The target was an ImmA/IrrE family metallo-endopeptidase from Micrococcales, possibly one domain of it: MFDPWLVLRGQPHIRLEWATLEGRVGETNGVDLIRLDTRLLQVERRCVLTHELVHVAAAHRGCQPVTVERGVRRRCSELLIHVQDLRRELRWARSMGELAAELWVTERVLEDRLTHLTQQERNYLATGETAALTA

The starting binder was this nanobody, numbered sequentially along its chain: EVQLVESGGGLVQPGGSLRLSCTTSTSIFRDYIMGWYRQAPGKQRELVASINSNGGTNYADSMKGRFTISRDNARNTVFLEMNNLTTEDTAVYYCNALIIPRGSTLIDYWGQGTQVTVSS

Backbone model:
């Protein structure tokens, strides 16, 4: 499972700050500073930190166009949700909210993942169990 | 089985507008994510817009506020209003319904598609 806190610890040049942010939940200068909103819940912190780390990895300095932001959301969702984990949790989840909770992501991140599935991933997720376990 | 029927495509001049409709054979207010995707010749199918059962929307970056997705649950219909069209918007537009399963696999349904052509 992807752990953005472990990634952050591996990059000691990046300073993490907590603040009450107006009109946003996270921000970065794309180099060495990430700020997260103090009001975020634990799962939201995981998702927002990942989003800002994607910006830093791409060296995005300053405001980005909508096209770039969408790519960041797609990449963030792909980091947080591997298709194999999605397939596994689909067997048990009964709703969008339950599926997001089992994957330890927000529903928005889950929606980003689902709406950007490749055709190959859709085919993979649409097939039954590859090793049908008839116990 | 869910059936999806698109309508509203056609030929339009640059700067023009179109409204696409997608009618489903079942209620769309359940655990569905409804979406519009498009595919230009030689390109991969790409998301245009999606709307979830709670009314939350998501738009592809290239739409830049020109497109609006909406739903009418009473008519089992999802709409895509497209404004300020350019030749880059020429594609076959597909309606998609993505069902959140009840302990199964991912299930999605696609419409047949409706052609949108933006040309002088």
């Amino acid at each position: 499972m992807f752990d953005p806190w472990l990634v952050l610890r591996g990059q000691p040049h990046i300073r993490l700050e907590w603040a009450t942010l107006e009109g946003r939940v996270g921000e970065t200068n794309g180099v060495d500073l990430i700020r997260l909103d103090t009001r975020l819940l634990q799962v939201e912190r995981r998702c927002v930190l990942t989003h800002e780390l994607v910006h830093v990895a791409a060296a995005h300095r300053g405001c980005q166009p909508v096209t770039v932001e969408r790519g960041v959301r797609r990449r963030c969702s792909e980091l947080l949700i591997h298709v194999q984990d999605l397939r596994r949790e689909l067997r048990w989840a009964r709703s969008m909210g339950e599926l997001a909770a089992e994957l330890w992501v927000t529903e928005r991140v889950l929606e980003d993942r689902l709406t950007h599935l490749t055709q190959q991933e859709r085919n993979y997720l649409a097939t039954g169990e590859t090793a049908a376990l008839t116990a | 089985e869910v059936q999806l029927v698109e309508s509203g495509g056609g030929l339009v001049q640059p700067g023009g507008s179109l409204r696409l409709s997608c009618t489903t054979s079942t209620s769309i207010f359940r655990d569905y994510i409804m979406g519009w995707y498009r595919q230009a010749p030689g390109k991969q199918r790409e998301l245009v817009a999606s709307i979830n059962s709670n009314g939350g929307t998501n738009y592809a970056d290239s739409m830049k506020g020109r497109f609006t997705i909406s739903r009418d649950n009473a008519r089992n219909t999802v709409f895509l209003e497209m404004n300020n069209l350019t030749t880059e918007d020429t594609a076959v537009y597909y309606c998609n319904a993505l069902i959140i399963p009840r302990g199964s696999t991912l299930i999605d349904y696609w419409g047949q598609g409706t052609q949108v052509t933006v040309s002088s």

Every structure and binding outcome here was computed, and nothing was measured.

The first mutant was S50K, in CDR2, where the binder's serine only grazed the target's Thr115. With S50K in place, the binder was predicted to bind worse than the baseline, at this point the starting design. It had no reliable docked position, perhaps because a long, charged lysine could not fit where serine had.

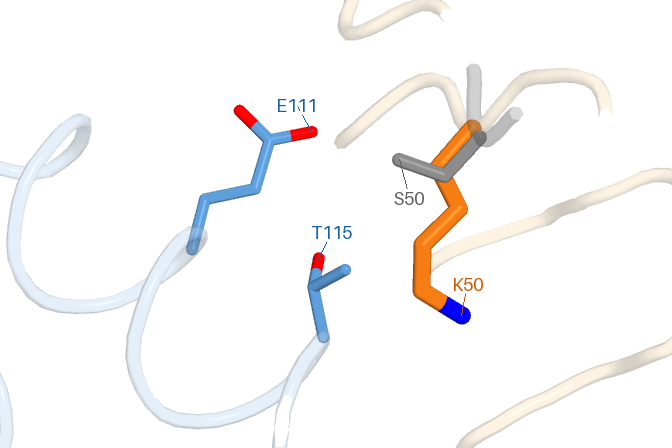
S50K with target Glu111 and Thr115, showing the old side chain in gray, the new one in orange and the target's residues in blue. Throughout, dashed lines are the polar contacts of just the one model drawn; some don't hold up in repeat predictions, and the text doesn't count them.

Y59F+D108G changed a CDR2 tyrosine that brushed target Arg70 and Arg73, and a CDR3 aspartate that formed a salt bridge with target Arg122. The predicted effect on binding was unfavorable. No convincing complex emerged. Glycine cannot make the salt bridge, a likely cost, though the lost tyrosine hydroxyl may also have mattered.

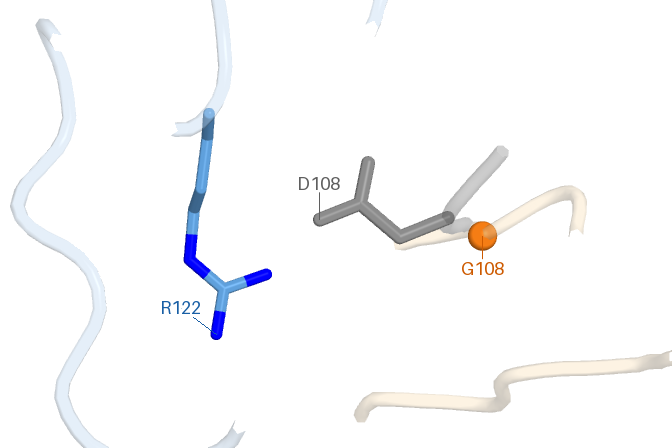
D108G with target Arg122, the variant laid onto the earlier design's pose.

I100W+L106W enlarged two CDR3 residues. Ile100 had rested against target Ser95 and Met96, while Leu106 lay against target Leu125 and shared a backbone hydrogen bond with it. I'd call the pair about neutral for predicted binding. The binder shifted, with Trp100 adding target Arg94 and Leu99, Trp106 adding Leu90, and Ile33 reaching Glu111. But the backbone bond disappeared, as did the packing of binder Thr105 on target Ala126 and Gly128. Gains and losses may have cancelled, and the baseline stayed.

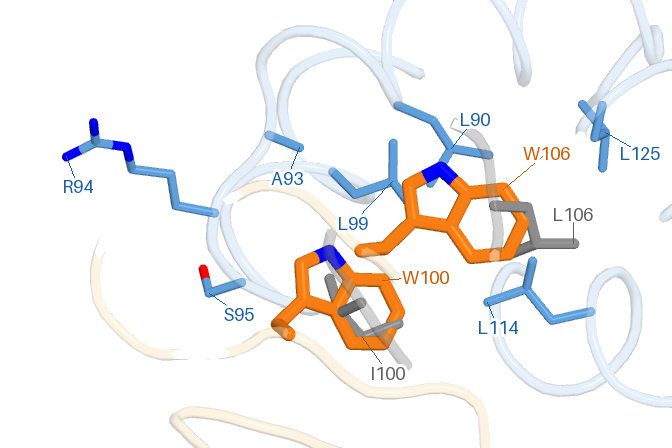
I100W+L106W with target residues including Leu90, Arg94, Ser95, Leu99 and Leu125.

N52K+I100L paired that same isoleucine with CDR2's Asn52, which touched and hydrogen-bonded to target Glu111. Predicted binding by this mutant surpassed that of the baseline, and both mutations were carried forward. In a shifted pose, Lys52 formed salt bridges with target Glu107 and Glu111, Leu100 kept Ser95 but not Met96, and binder Thr105 left Gly128. A positive charge facing acidic residues is an appealing explanation, but neither mutation was tested alone.

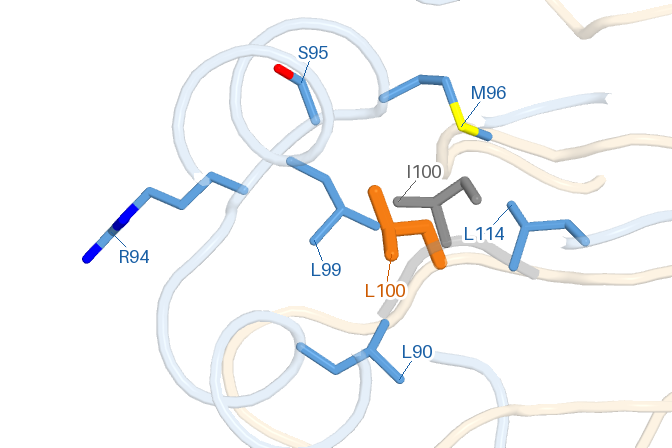
I100L with target residues including Ser95, Met96 and Leu99.

I33V+L100I shortened CDR1's Ile33, now nestled against target Met96, Glu111, Leu114 and Thr115, and restored isoleucine at position 100, where leucine touched Ser95. With both in place, the binder was expected to bind far worse. The model could not place it with confidence. Valine may have underfilled the space at 33, although the reversion could share the blame.

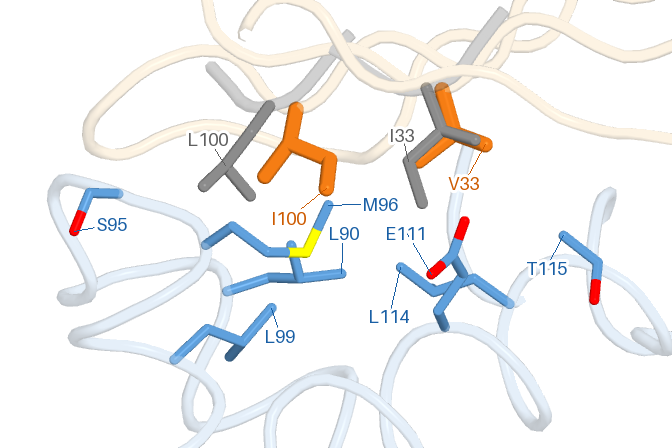
I33V+L100I with target residues including Ser95, Met96, Glu111, Leu114 and Thr115.

I107V trimmed a CDR3 isoleucine that had no consistent contact with the target. The computed effect on binding was essentially nil, and the mutation was not kept. Val107 touched target Thr130 and binder Arg102 picked up Arg94, but these additions apparently counted for little.

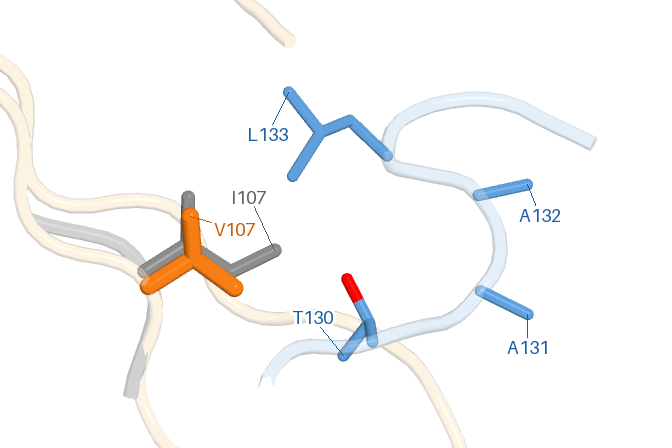
I107V with target Thr130, Ala131, Ala132 and Leu133.

D31P replaced a CDR1 aspartate that leaned on target Ser95 and hydrogen-bonded to the backbone of Met96. I'd call it a heavy loser for predicted binding. No dependable pose remained. Proline has no polar side chain and restricts the backbone, so it probably removed the bond and may have distorted the loop.

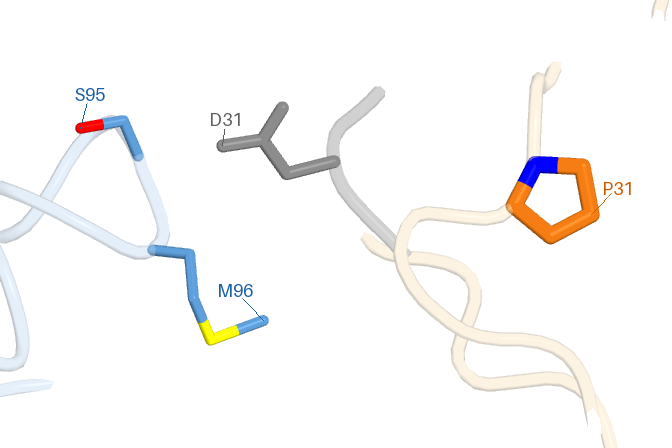
D31P with target Ser95 and Met96, the variant laid onto the earlier design's pose.

N58Y altered a CDR2 asparagine that hydrogen-bonded to target Arg73 and sat against Glu111. Modelled binding fell far behind that of the baseline. The docking became uncertain, suggesting that a bulky ring could not stand in for a compact amide among these charged residues.

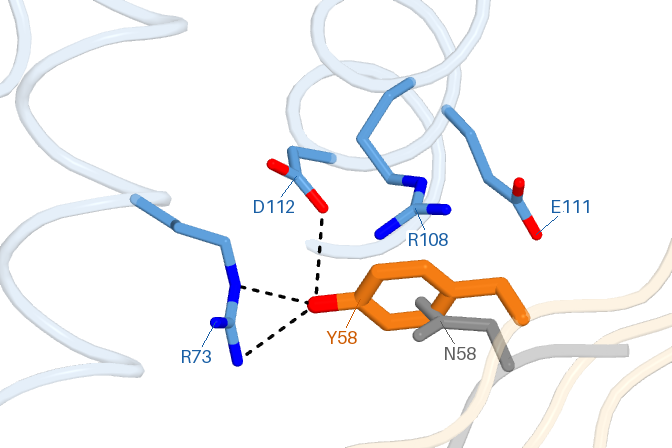
N58Y with target Arg73, Arg108, Glu111 and Asp112.

D31G+D108E changed the binder aspartates that held the target's Met96 backbone and Arg122, respectively. With this pair, the binder was predicted to bind far worse. It had no settled position on the target. Glycine gives up the side chain at 31, while glutamate keeps the charge at 108 but extends its reach. Either could have been responsible.

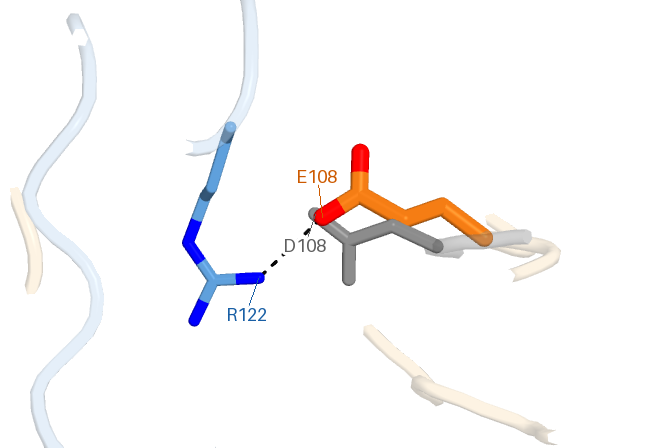
D108E with target Arg122.

P101L swapped a CDR3 proline that only skimmed target Leu90 and Ala93. Its predicted effect on binding was strongly unfavorable. No trustworthy complex formed in the model. Such light contacts hardly explain the loss, so the proline's rigid ring may have been holding the loop in shape.

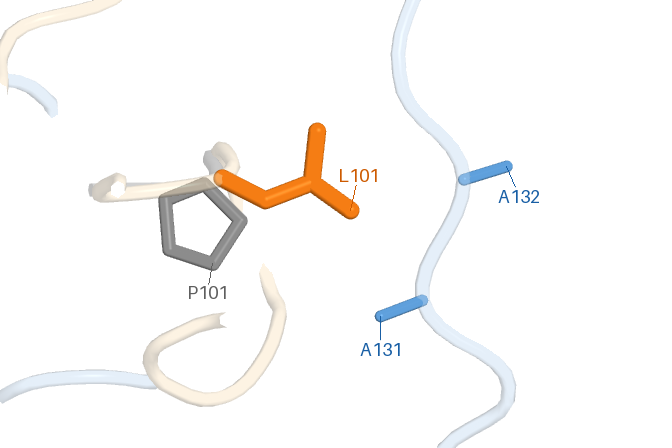
P101L with target Ala131 and Ala132.

D108Y changed only the binder aspartate that lay against target Arg122 and paired with its charge. I'd call it a big loser for expected binding. The pose could no longer be pinned down. Together with the mutants carrying glycine and glutamate here, this suggested a need for a short acidic side chain, though only tyrosine was tested alone.

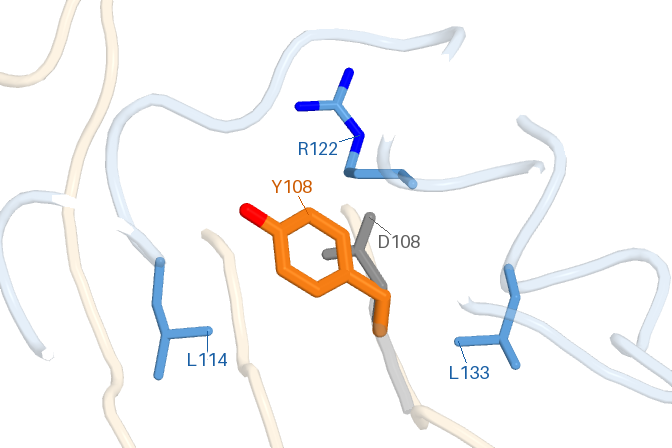
D108Y with target Leu114, Arg122 and Leu133.

I33Y put an aromatic ring in place of the CDR1 isoleucine touching target Met96, Glu111, Leu114 and Thr115. Its computed binding trailed the baseline's by a wide margin. The model found no firm placement. Tyrosine was probably too large, and with the earlier valine mutant it hinted at a site closely fitted to isoleucine.

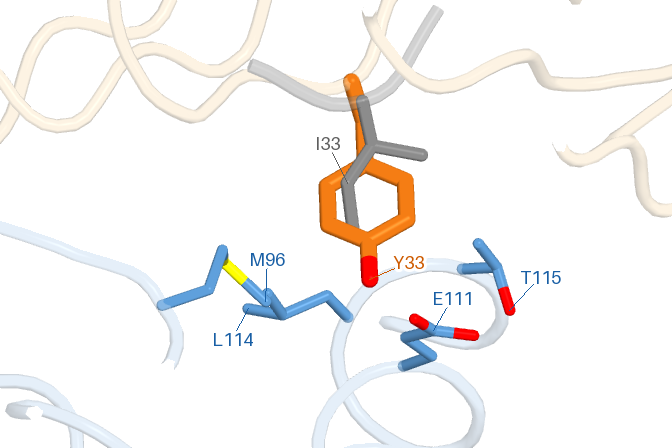
I33Y with target Met96, Glu111, Leu114 and Thr115.

P101W returned to the CDR3 proline at the fringe of target Leu90 and Ala93. With tryptophan there, the binder was predicted to bind worse. Trp101 found no lasting contact, the pose moved, and binder Leu106 lost its backbone hydrogen bond to target Leu125. As with leucine, a change in loop shape seemed the likely cause.

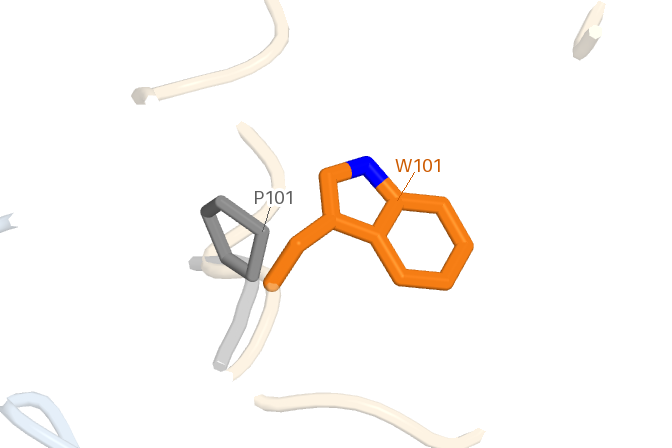
P101W, with no target residue close enough to be drawn.

G103V added a side chain to a CDR3 glycine that lightly touched target Leu90, Arg91 and Ala93. The modelled effect on binding was unfavorable. Val103 only brushed Arg91. Glycine permits backbone angles that branched valine resists, and this part of the loop may have needed them.

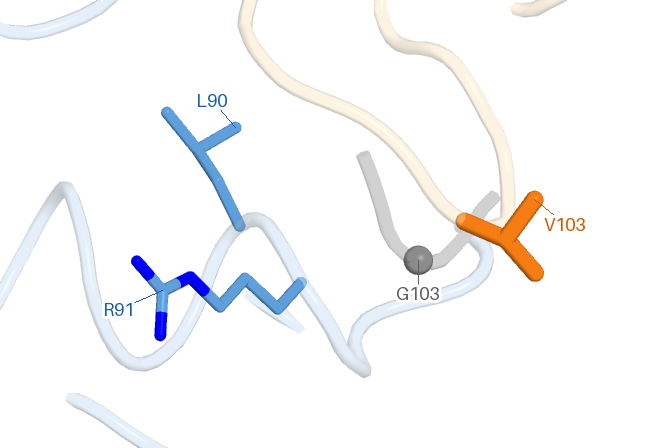
G103V with target Leu90 and Arg91.

L98D introduced a negative charge in CDR3, where leucine made glancing contact with target Leu114 and Arg122. I'd call it a severe loser for predicted binding. Despite the nearby arginine, no credible pose resulted. Stripping water from a carboxylate beside the greasy Leu114 probably cost more than any charge pairing could repay.

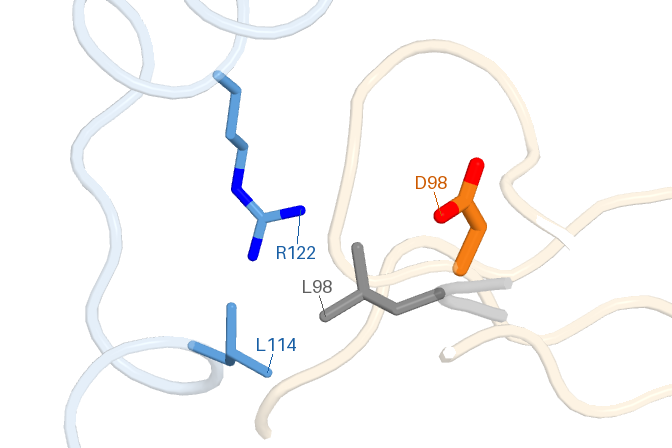
L98D with target Leu114 and Arg122.

I99V shortened a CDR3 isoleucine with no stable target contact. Predicted binding by this mutant trailed that of the baseline. Valine made no stable contact either, so the interface did not explain the drop.

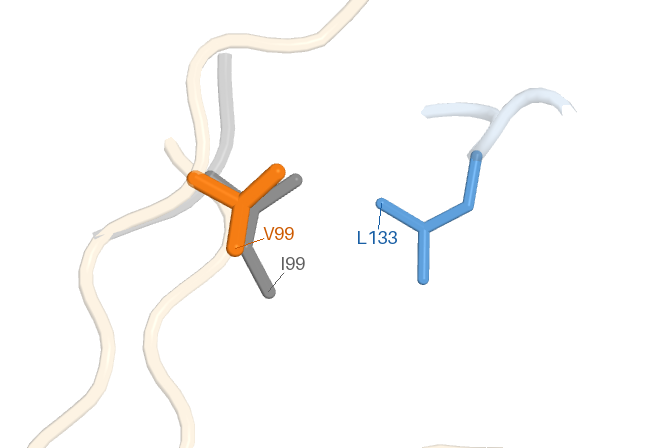
I99V with target Leu133.

R30L exchanged a charged CDR1 arginine, also without a regular partner on the target, for a hydrophobic residue. With R30L in place, the binder was expected to bind better, and it became the baseline. Leu30 gained no regular partner, leaving the improvement unexplained by contacts.

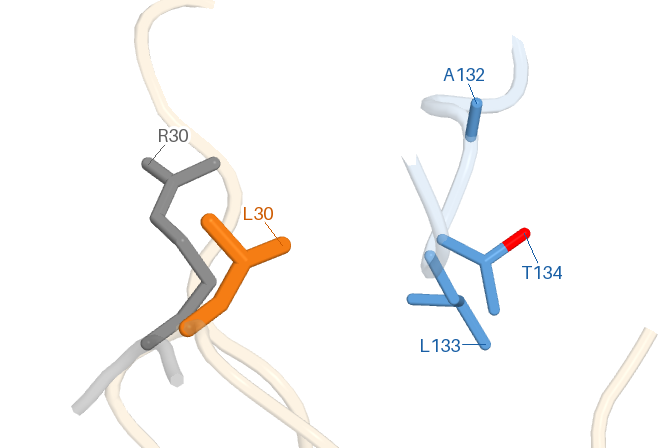
R30L with target Ala132, Leu133 and Thr134.

L98F enlarged the CDR3 leucine, which in this baseline rested on target Leu114. The predicted effect on binding was favorable, and the mutation was kept. Phe98 stayed on Leu114 while the pose shifted. Binder Pro101 gained target Arg94 and Ile107 gained Leu90 and Arg122, whereas Ile33 left Leu114 and Thr115 and Asn58 left Glu111. A larger nonpolar side chain may have seated CDR3 better, which would also fit aspartate's poor showing here.

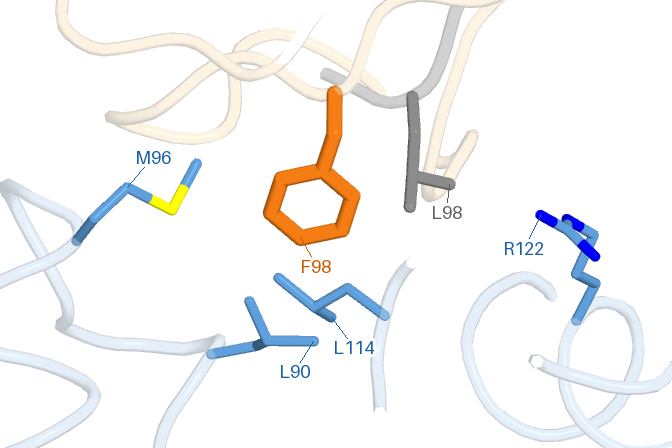
L98F with target Leu90, Met96, Leu114 and Arg122.

The best design overall carried R30L+N52K+L98F+I100L. It was predicted to bind far better than the starting nanobody, with moderate confidence in the modelled interface: EVQLVESGGGLVQPGGSLRLSCTTSTSIFLDYIMGWYRQAPGKQRELVASIKSNGGTNYADSMKGRFTISRDNARNTVFLEMNNLTTEDTAVYYCNAFILPRGSTLIDYWGQGTQVTVSS

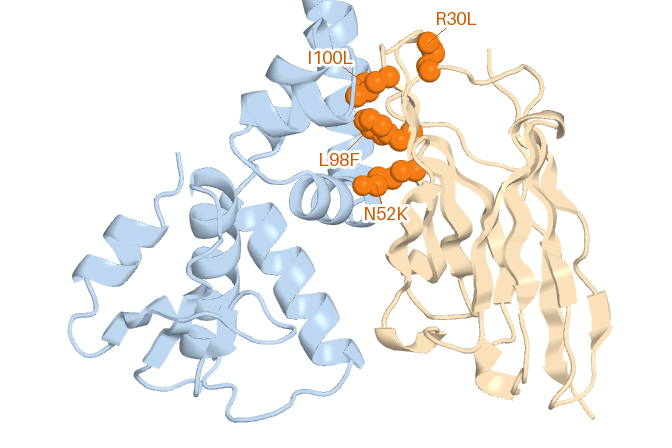
The whole final complex, with the target in pale blue, the binder in pale orange and the side chains that differ from the start as orange spheres.

For this target, the predictions favored nonpolar side chains against a largely helical surface. In the final model, binder Phe98 covered target Leu114, Leu100 met Ser95, Met96 and Leu99, Ile33 met Met96 and Glu111, and Ile107 lay against Leu90, Arg122 and Leu125. The binder's framework contributed too, with Tyr37 and Leu47 at target Thr115, Asp61 at Val66 and Trp110 at Arg122, though these were never varied.

Around that packing, the predictions favored well-matched polar partners: aspartate at binder position 108 for target Arg122, aspartate at 31 for the Met96 backbone, and lysine at 52 for Glu111, the last introduced only alongside Leu100. They also favored keeping the binder's Pro101 and Gly103, probably for loop shape, and preferred Ile99 and Leu30 for reasons the contacts did not reveal. They argued against lysine at 50, tyrosine at 33 or 58, and a negative charge at 98. Extra bulk paid off at 98, beside the target's Leu114, but tryptophans at 100 and 106 together brought no predicted gain.